# Designing an antibody Fv against a DUF2218 protein

The target is a DUF2218 domain-containing protein from Burkholderiales, or possibly one domain of it. The binding site spans a helix, a strand and neighboring loops, mixing charged side chains with hydrophobic ones.

Target sequence: MTHHASTRIPTADASKYILKLCRHFAHKVPAAFTAQDGQVRFLQGQCVMKADAESLGVYLRAESLEGIQAMQFIIDDHLKRFVRFETLAYGWDATVPPHIQPELAALTTPESTS

Starting Fv: VH: EVQLQESGPSLVKPSQTLSLTCSVTGDSVATGAWSWIRKFPGNKLEYMGYINYDGKTYYHPSLKSRISITRDTSKNQHYLQLSSVTTEDTATYYCANGRLDYWGEGTLVTVSA VL: DIVLTQSPATLSVTPGDSVSLSCRASQSVDRLIHWYQQKSHESPRLLIKYNPLLMSGIPSRFSGSGSGTDFTLSINSVETEDFGMYFCQQDYKDPFTFGGGTKLEIK

This is the structural model for those sequences.
């Protein structure tokens, strides 16, 4: 029943997009971020974001395909709003790298301990 | 590697139009945003405006009545025109990409009678 | 327009000194501050993009700190190649604006 999605978005502005996305979402749902990392607890599921100098990684976990699709739409729609100087080219994969999976799972139970 | 090079006259008379060309190599003018910045005597930098990949422009409000930024995607160039110049427009003019990651060498333009 | 105030205007130091350059914004710009170095007869070089992220190829003696309205560029153990002008720039709101600069010069 657990579903995943991920994308790697080529961009030199990943840190700015994490800030813009997470600051915006924090008005509605729990969100936390740094210059290189973002975490969002959507109603539909969990989202982790990672920035490096050349890309933005977005990683999703939900208990339904509808939840994944809803979060994909939310991310796609809001990125269009924040992008100024470029057209982003990316697609969604149905998997998440193994090293990210524990971080996503931790967002389902914010008080859980190892 | 992206490189930018400004070209144009170094001396312009008051009331004339200042026209500069930026030649870009290593990237396409059609797919990004392209900016002009100027540095006044005394080291004050002013962002002048940009042209985006879709052809839309943004101009600094103080320049909006006098500035035009255009491009020619077939020549991979973008252009600055600044009309009705005065001695206060004397500056070093830089072209850059929209994010200001890459800057040209700059060209000094003196406005003098 | 968002005003960026840099201080001091001039900082005279000996190679090996550690220094801090201040940039203060007239309103919050979150972390959306960039730092540039400009040496005589050269174009600006981007050091830090979206504070505090150091650009590739920039020596680790450069670092950025701060958020909101108060930002600092630190140079740990200044080298002779570091002398020149330093500018901050905000990327929060149009128009982009720059600070007035700090000149780092040899004592």
């Amino acid at each position: 029943m657990t579903h995943h999605a991920s994308t790697r978005i080529p961009t030199a502005d990943a840190s700015k997009y994490i800030l813009k996305l997470c600051r915006h979402f924090a008005h509605k749902v729990p969100a936390a971020f740094t210059a290189q990392d973002g975490q969002v607890r959507f109603l539909q599921g969990q989202c982790v974001m990672k920035a490096d100098a050349e890309s933005l990684g977005v990683y999703l976990r939900a208990e339904s395909l509808e939840g994944i699709q809803a979060m994909q739409f939310i991310i796609d729609d809001h990125l269009k709003r924040f992008v100024r100087f470029e057209t982003l080219a990316y697609g969604w994969d149905a998997t998440v790298p193994p090293h990210i999976q524990p971080e996503l799972a931790a967002l389902t139970t914010p008080e859980s301990t190892s | 590697e992206v490189q930018l090079q400004e070209s144009g006259p170094s001396l312009v008379k008051p009331s004339q139009t200042l026209s500069l060309t930026c030649s870009v190599t290593g990237d396409s003018v059609a797919t990004g945003a392209w900016s002009w910045i100027r540095k006044f005597p005394g080291n004050k930098l002013e962002y002048m405006g940009y042209i985006n990949y879709d052809g839309k422009t943004y101009y600094h409000p103080s320049l909006k009545s006098r500035i035009s930024i255009t491009r020619d995607t077939s020549k991979n160039q973008h252009y600055l025109q600044l009309s009705s110049v005065t001695t206060e427009d004397t500056a070093t003019y830089y072209c850059a990409n929209g994010r200001l990651d890459y800057w040209g060498e700059g060209t000094l333009v003196t406005v003098s009678a | 327009d968002i005003v960026l105030t840099q201080s001091p205007a001039t900082l005279s130091v000996t190679p090996g000194d550690s220094v801090s350059l201040s940039c203060r914004a007239s309103q919050s710009v979150d972390r959306l501050i960039h730092w540039y170095q400009q040496k005589s007869h050269e174009s600006p070089r981007l050091l830090i993009k979206y504070n505090p992220l150091l650009m590739s190829g920039i020596p680790s003696r450069f670092s950025g700190s701060g958020s909101g309205t108060d930002f600092t560029l630190s140079i740990n153990s200044v080298e002779t190649e570091d002398f020149g002008m330093y500018f901050c720039q905000q990327d929060y709101k149009d128009p982009f604006t720059f600070g007035g600069g700090t000149k780092l010069e040899i004592k």

Binder residues are marked HC (heavy chain) or LC (light chain); unmarked residues belong to the target. Numbering runs sequentially along each chain rather than following an antibody scheme. Each variant is compared with the reference, the best design so far. All structures and outcomes here are computed, and nothing is measured in a lab.

## 1. HC Y53F and LC L32I

Q: HC Y53 in CDR-H2 rests against F85 and E86, and LC L32 in CDR-L1 against K16. What do two conservative mutations do?

A: Predicted affinity decreases. HC F53 keeps its contacts and adds T87, but LC I32 shifts to L19, and the salt bridge from LC D91 to K16 disappears. Weaker engagement of K16 may be the cost.

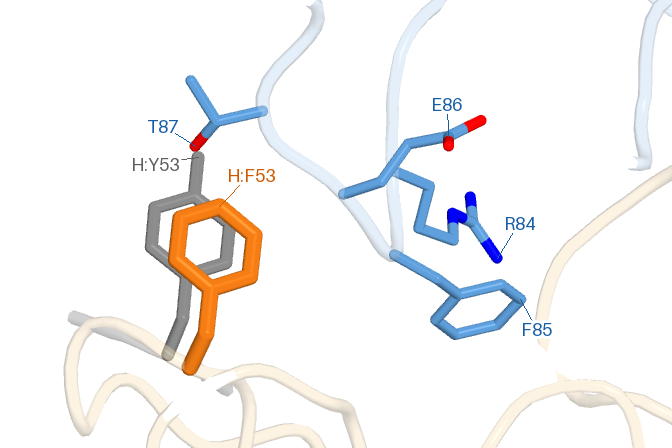
HC Y53F beside R84, F85, E86 and T87, with the old side chain gray, the new one orange and target residues blue. In every panel, a dashed line is a polar contact in that particular model; the text goes by what most predictions agree on, which may be fewer bonds.

## 2. HC A33Y and HC R99G

Q: HC A33 touches F85, while HC R99 in CDR-H3 forms salt bridges with D13 and E86. What if the first grows and the second loses its side chain?

A: The pair is predicted to destabilize the complex greatly, and no reliable binding arrangement emerges. Glycine cannot pair with acids, and tyrosine may crowd F85.

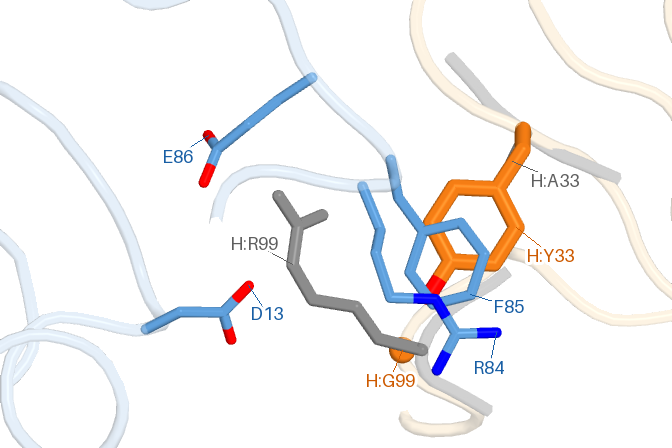
HC R99G and HC A33Y laid onto the reference pose, near D13, R84, F85 and E86.

## 3. HC N52Q and LC Y92H

Q: HC N52 hydrogen-bonds to the R84 backbone, and LC Y92 in CDR-L3 grazes K20. How do a longer amide and a smaller ring fare?

A: They are computed to be unfavorable. HC Q52 only brushes R84 and F85, and LC H92 remains marginal. Although HC Y50 gains a hydrogen bond to R84, glutamine seems too long to keep asparagine's backbone bond.

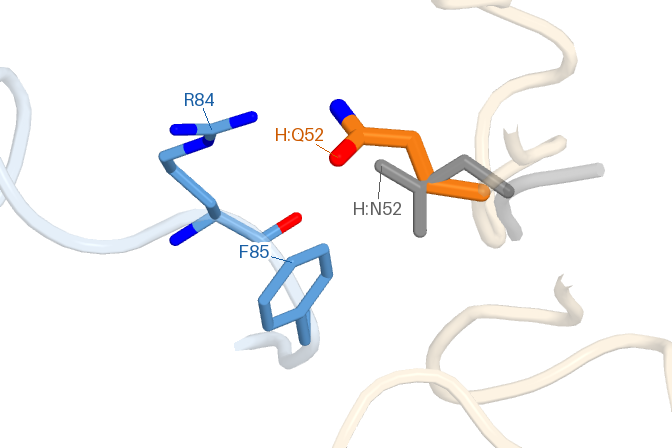
HC N52Q beside R84 and F85.

## 4. HC G32E and LC R31G

Q: HC G32 hardly reaches F85, whereas LC R31 hydrogen-bonds to S15 and lies against L19 and A35. What follows from adding one side chain and removing the other?

A: Predicted affinity decreases. HC E32 finds no stable partner, and LC G31 offers only a backbone hydrogen bond to R23. Uncovering L19 and A35 probably contributes.

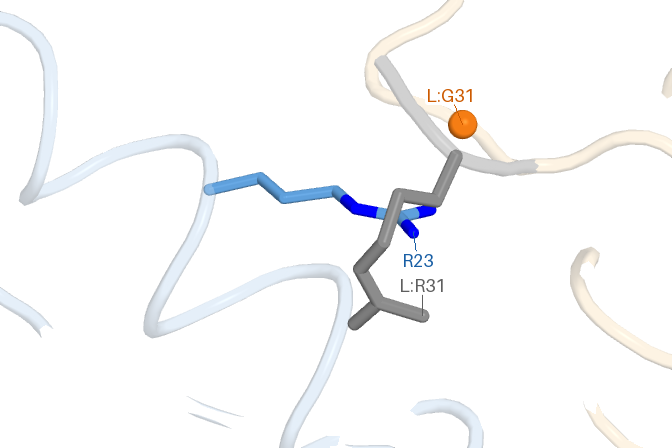
LC R31G near R23, with the reference laid onto the variant's pose.

## 5. HC R99E and LC Y50F

Q: HC R99 pairs with D13 and E86. LC Y50 in CDR-L2 hydrogen-bonds to D13 and contacts S15 and K16. What about reversing the charge and dropping the hydroxyl?

A: The result is computed to be strongly unfavorable, with no dependable placement of the Fv. Both mutations remove a partner of D13, and glutamate would likely repel the target's acids.

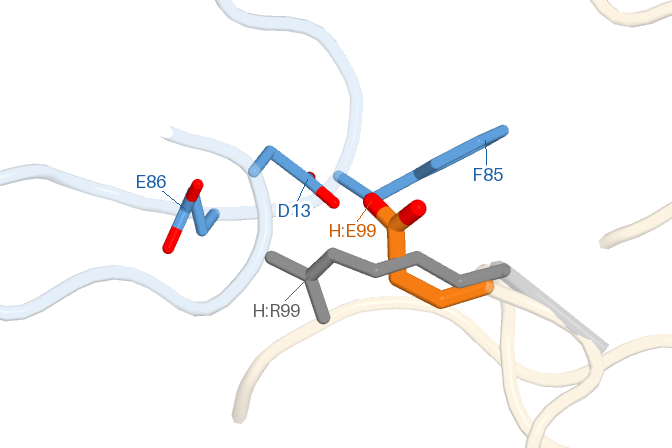
HC R99E laid onto the reference pose, near D13, F85 and E86.

## 6. HC G32N and LC K49Y

Q: HC G32 sits at the edge of F85. The framework residue LC K49 bonds to the A12 backbone and forms a salt bridge with D13. How do asparagine and tyrosine compare?

A: Predicted affinity decreases sharply, and the pose becomes uncertain. Losing a positive charge near D13 is one possible cause; replacing a flexible glycine is another.

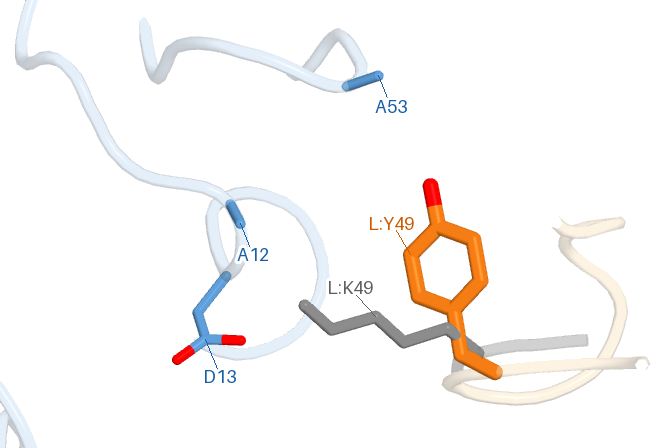
LC K49Y near A12, D13 and A53.

## 7. HC Y50W and LC Y92D

Q: HC Y50 leans on F85, and LC Y92 scarcely meets K20. What do a larger ring and an acid bring?

A: Together they are predicted to stabilize the complex, and this variant becomes the reference. HC W50 covers R84 and F85. LC D92 forms salt bridges with K20 and R23, plus a hydrogen bond from its backbone to K20. An acid plausibly suits this basic helix face, though tryptophan may also help.

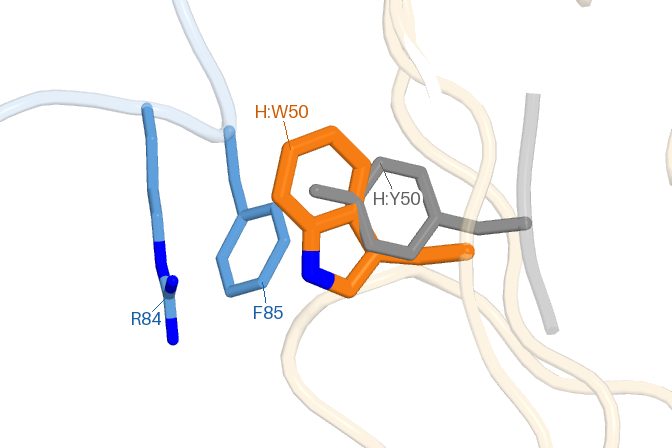
HC Y50W beside R84 and F85.

## 8. LC L32E and LC F96Y

Q: LC L32 lies against K16 and L19, and LC F96 against R84 and F85. What happens when both become more polar?

A: Predicted affinity decreases substantially. LC E32 makes only glancing contact with L19 and K20, and LC Y96 trades its packing for a hydrogen bond to R84. LC R31 also releases S15. The lysines nearby apparently do not compensate for lost hydrophobic contact.

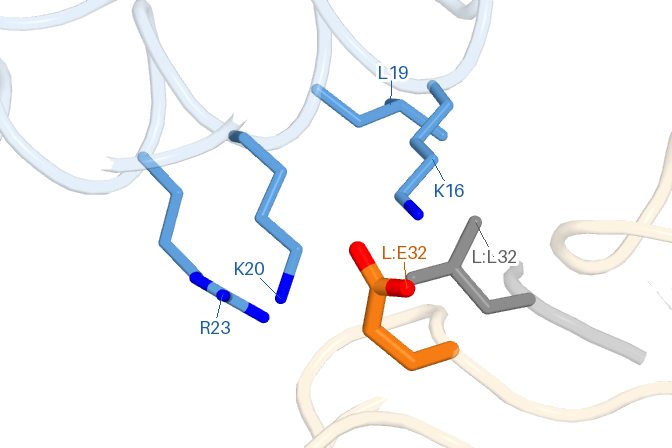
LC L32E among K16, L19, K20 and R23.

## 9. HC R99Y and LC R31L

Q: HC R99 pairs with D13, while LC R31 bonds to S15 and covers L19 and A35. Can uncharged side chains take over?

A: The exchange is computed to be unfavorable. HC Y99 touches D13, K16, R84 and F85 but forms no salt bridge, leaving HC D101 close to the like-charged D13. LC L31 keeps only L19. Broader packing seems a poor substitute for the polar bonds.

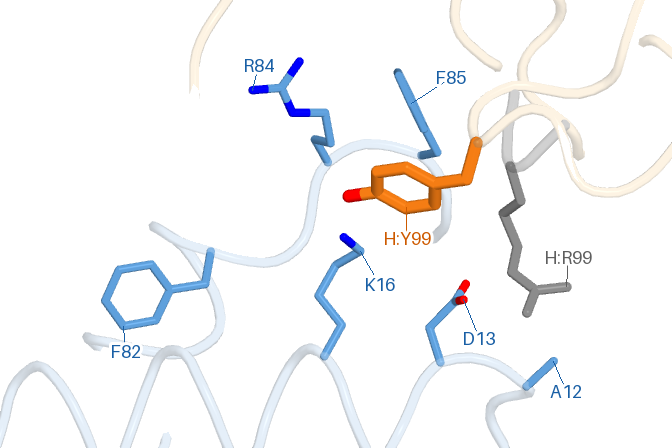
HC R99Y surrounded by A12, D13, K16, F82, R84 and F85.

## 10. HC W50Y and HC G98A

Q: HC W50 covers R84 and F85, and HC G98 in CDR-H3 just skims F85. What comes of restoring tyrosine and adding a methyl group?

A: Predicted affinity increases, so both mutations enter the reference. HC Y50 keeps the packing and hydrogen-bonds to R84, while HC A98 settles against F85, perhaps filling a small gap. Either could account for the gain.

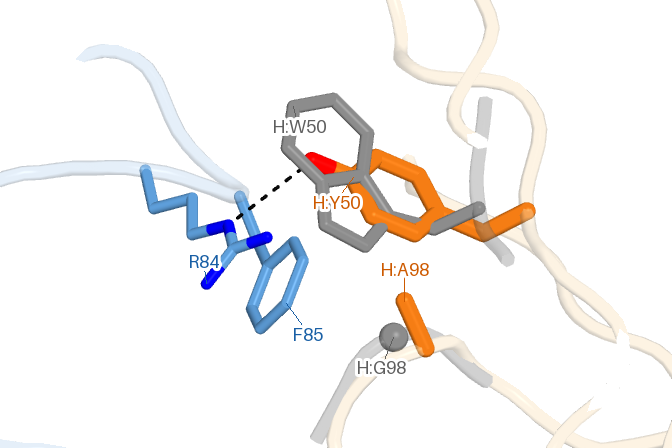
HC W50Y and HC G98A around R84 and F85.

## 11. HC Y53F and LC D94E

Q: HC Y53 contacts F85 and E86, and LC D94 forms a salt bridge with R84. Does it matter if one loses its hydroxyl and the other lengthens?

A: The pair is predicted to destabilize the complex. Both new residues keep those contacts, but HC Y50 loses its hydrogen bond to R84, and CDR-L2 loses some packing on S15 and A35. The longer acid may nudge the interface out of position.

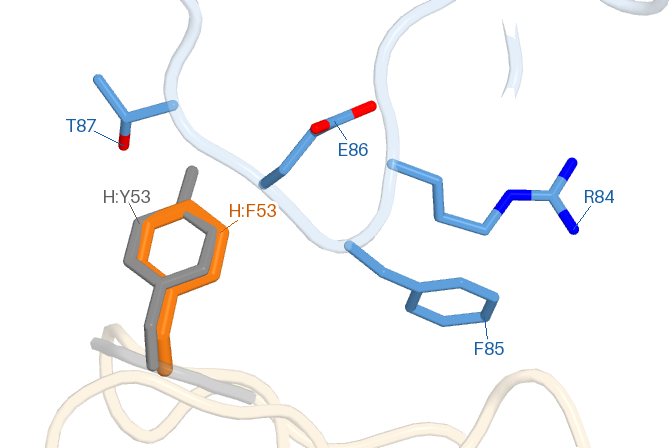
HC Y53F next to R84, F85, E86 and T87.

## 12. LC K49I and LC L53M

Q: LC K49 pairs with D13, and LC L53 rests on A35 and Q36. How do isoleucine and methionine perform?

A: They are computed to be highly unfavorable. LC I49 makes no lasting contact, and LC M53 moves to S15 and A35. As in variant 6, removing the lysine near D13 is a suspect, though it is never tested alone.

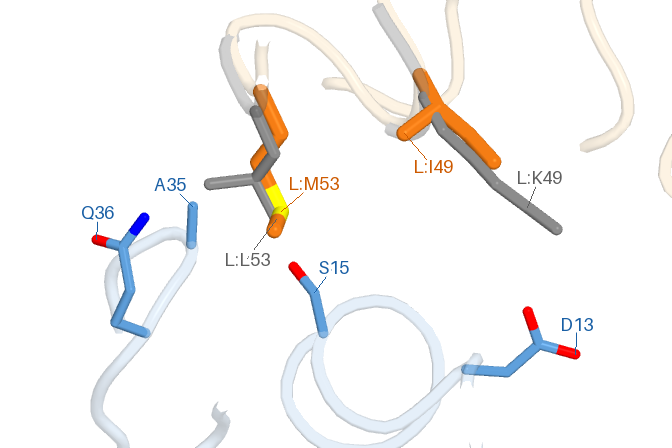
LC L53M and LC K49I near D13, S15, A35 and Q36.

## 13. HC Y53F and LC R31I

Q: HC Y53 lies along F85 and E86, while LC R31 bonds to S15 and touches L19 and A35. What if both become purely hydrophobic?

A: Predicted affinity decreases. HC F53 and LC I31 preserve the packing, but isoleucine cannot hydrogen-bond to S15, which may matter. HC Y53F recurs in unfavorable variants, yet its contacts do not explain why.

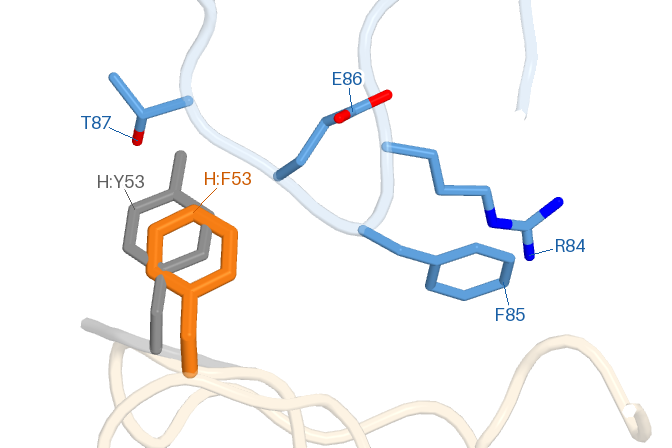
HC Y53F alongside R84, F85, E86 and T87.

## 14. LC D30S and LC P52S

Q: LC D30 touches L19 and forms a salt bridge with R23; LC P52 grazes A35. What does serine do at both positions?

A: The combination is computed to be favorable and becomes the reference. LC S30 merely rests against R23, and LC S52 has no consistent contact. LC L32 gains K16 and K20, while LC R31 leaves S15 and A35 and bonds to the F33 backbone. The loops may settle better on the helix, where LC D92 still pairs with R23.

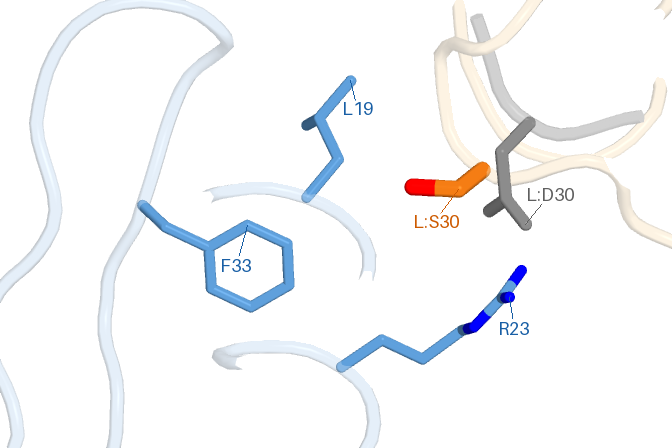
LC D30S near L19, R23 and F33.

## 15. LC R31W and LC F96E

Q: LC R31 contacts L19 and the F33 backbone, and LC F96 lies against R84 and F85. How do tryptophan and glutamate compare?

A: Predicted affinity is essentially unchanged, so the reference stays. LC W31 hydrogen-bonds to S15 and spreads over L19, F33, T34 and A35, whereas LC E96 hardly meets F85. LC K49 and LC Y50 regain bonds to D13. Gains and losses may cancel.

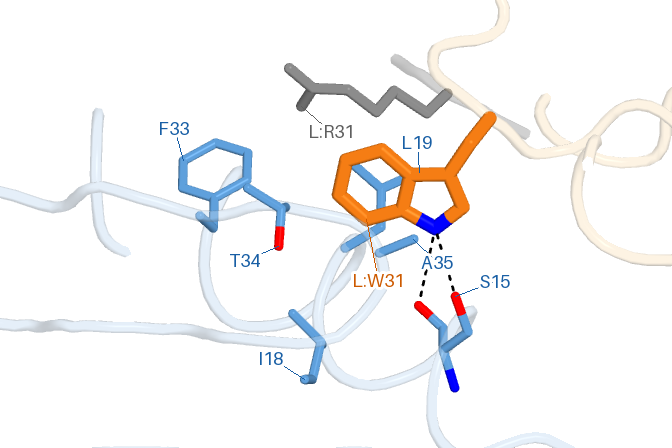
LC R31W among S15, I18, L19, F33, T34 and A35.

## 16. HC R99H and LC D92E

Q: HC R99 bridges D13 and E86, and LC D92 bridges K20 and R23. Can related side chains stand in?

A: The variant is predicted to destabilize the complex markedly. HC H99 hydrogen-bonds to D13 but forms no salt bridge, and LC E92 keeps its salt bridge only with R23. Histidine is mostly neutral and glutamate is longer than aspartate, so both charge and reach may matter.

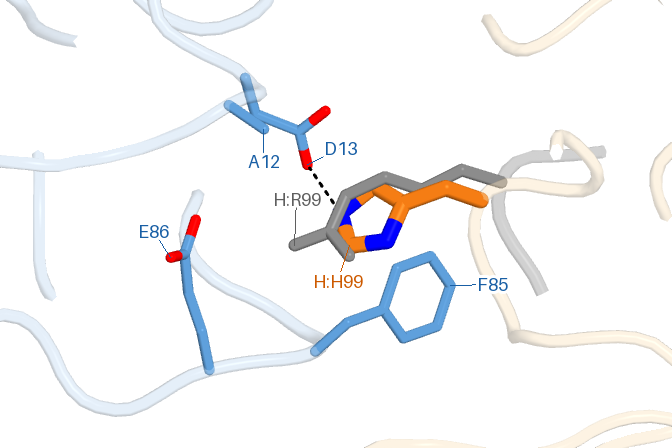
HC R99H near A12, D13, F85 and E86.

## 17. HC N52I and LC D94Y

Q: HC N52 bonds to the backbone of R84, and LC D94 pairs with its charge. What do isoleucine and tyrosine do here?

A: Predicted affinity decreases. Both make only faint contact with R84, which also loses its hydrogen bond to HC Y50. A new bond from the LC D92 backbone apparently cannot replace those polar partners.

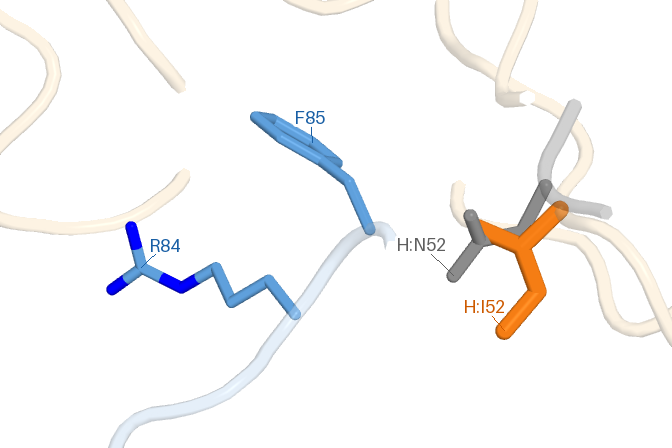
HC N52I beside R84 and F85.

## 18. HC Y50V and LC D92Y

Q: HC Y50 bonds to R84 and covers it and F85, while LC D92 pairs with K20 and R23. What if the first shrinks and the second returns to tyrosine?

A: The result is computed to be very unfavorable. HC V50 reaches only F85, and LC Y92 keeps just its backbone bond to K20. Losing the salt bridges and the ring over R84 probably weakens both patches.

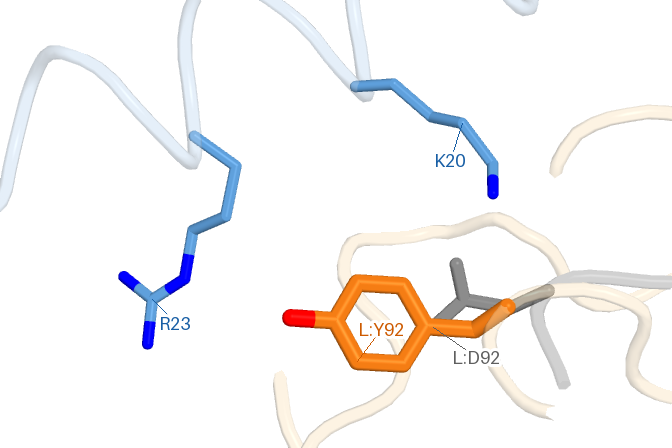
LC D92Y facing K20 and R23.

## What this target wants

The best design is variant 14, which carries HC G98A and LC D30S, P52S and Y92D. Its modelled interface is confident, and its predicted affinity is far higher than that of the starting Fv.

Final Fv: VH: EVQLQESGPSLVKPSQTLSLTCSVTGDSVATGAWSWIRKFPGNKLEYMGYINYDGKTYYHPSLKSRISITRDTSKNQHYLQLSSVTTEDTATYYCANARLDYWGEGTLVTVSA VL: DIVLTQSPATLSVTPGDSVSLSCRASQSVSRLIHWYQQKSHESPRLLIKYNSLLMSGIPSRFSGSGSGTDFTLSINSVETEDFGMYFCQQDDKDPFTFGGGTKLEIK

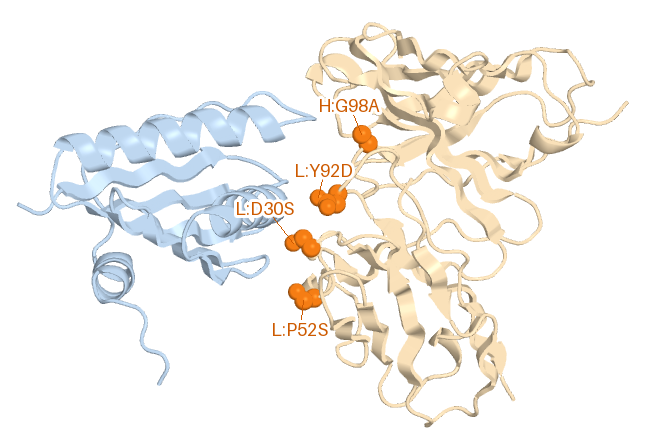
The final complex, with the target pale blue, the binder pale orange and side chains that differ from the start as orange spheres.

Because the mutations come in pairs, preferences at single positions are inferences. The predictions favor complementary charges: arginine at HC 99 for D13 and E86, and aspartates at LC 92 for K20 and R23 and at LC 94 for R84. Lysine at LC 49 appears worth keeping, although its salt bridge is absent from the final model.

Around R84 and F85, they favor tyrosines at HC 50 and HC 53, small alanines at HC 33 and HC 98, and asparagine at HC 52 to reach the backbone. Phenylalanine at LC 96 packs here too, but may be replaceable. Along the helix, they favor leucine at LC 32, tyrosine at LC 50 and a large side chain able to donate hydrogen bonds at LC 31, with serines at LC 30 and LC 52.

The predictions argue against removing positive charge near D13, stripping polar partners from R84, or assuming that a conservative mutation is harmless.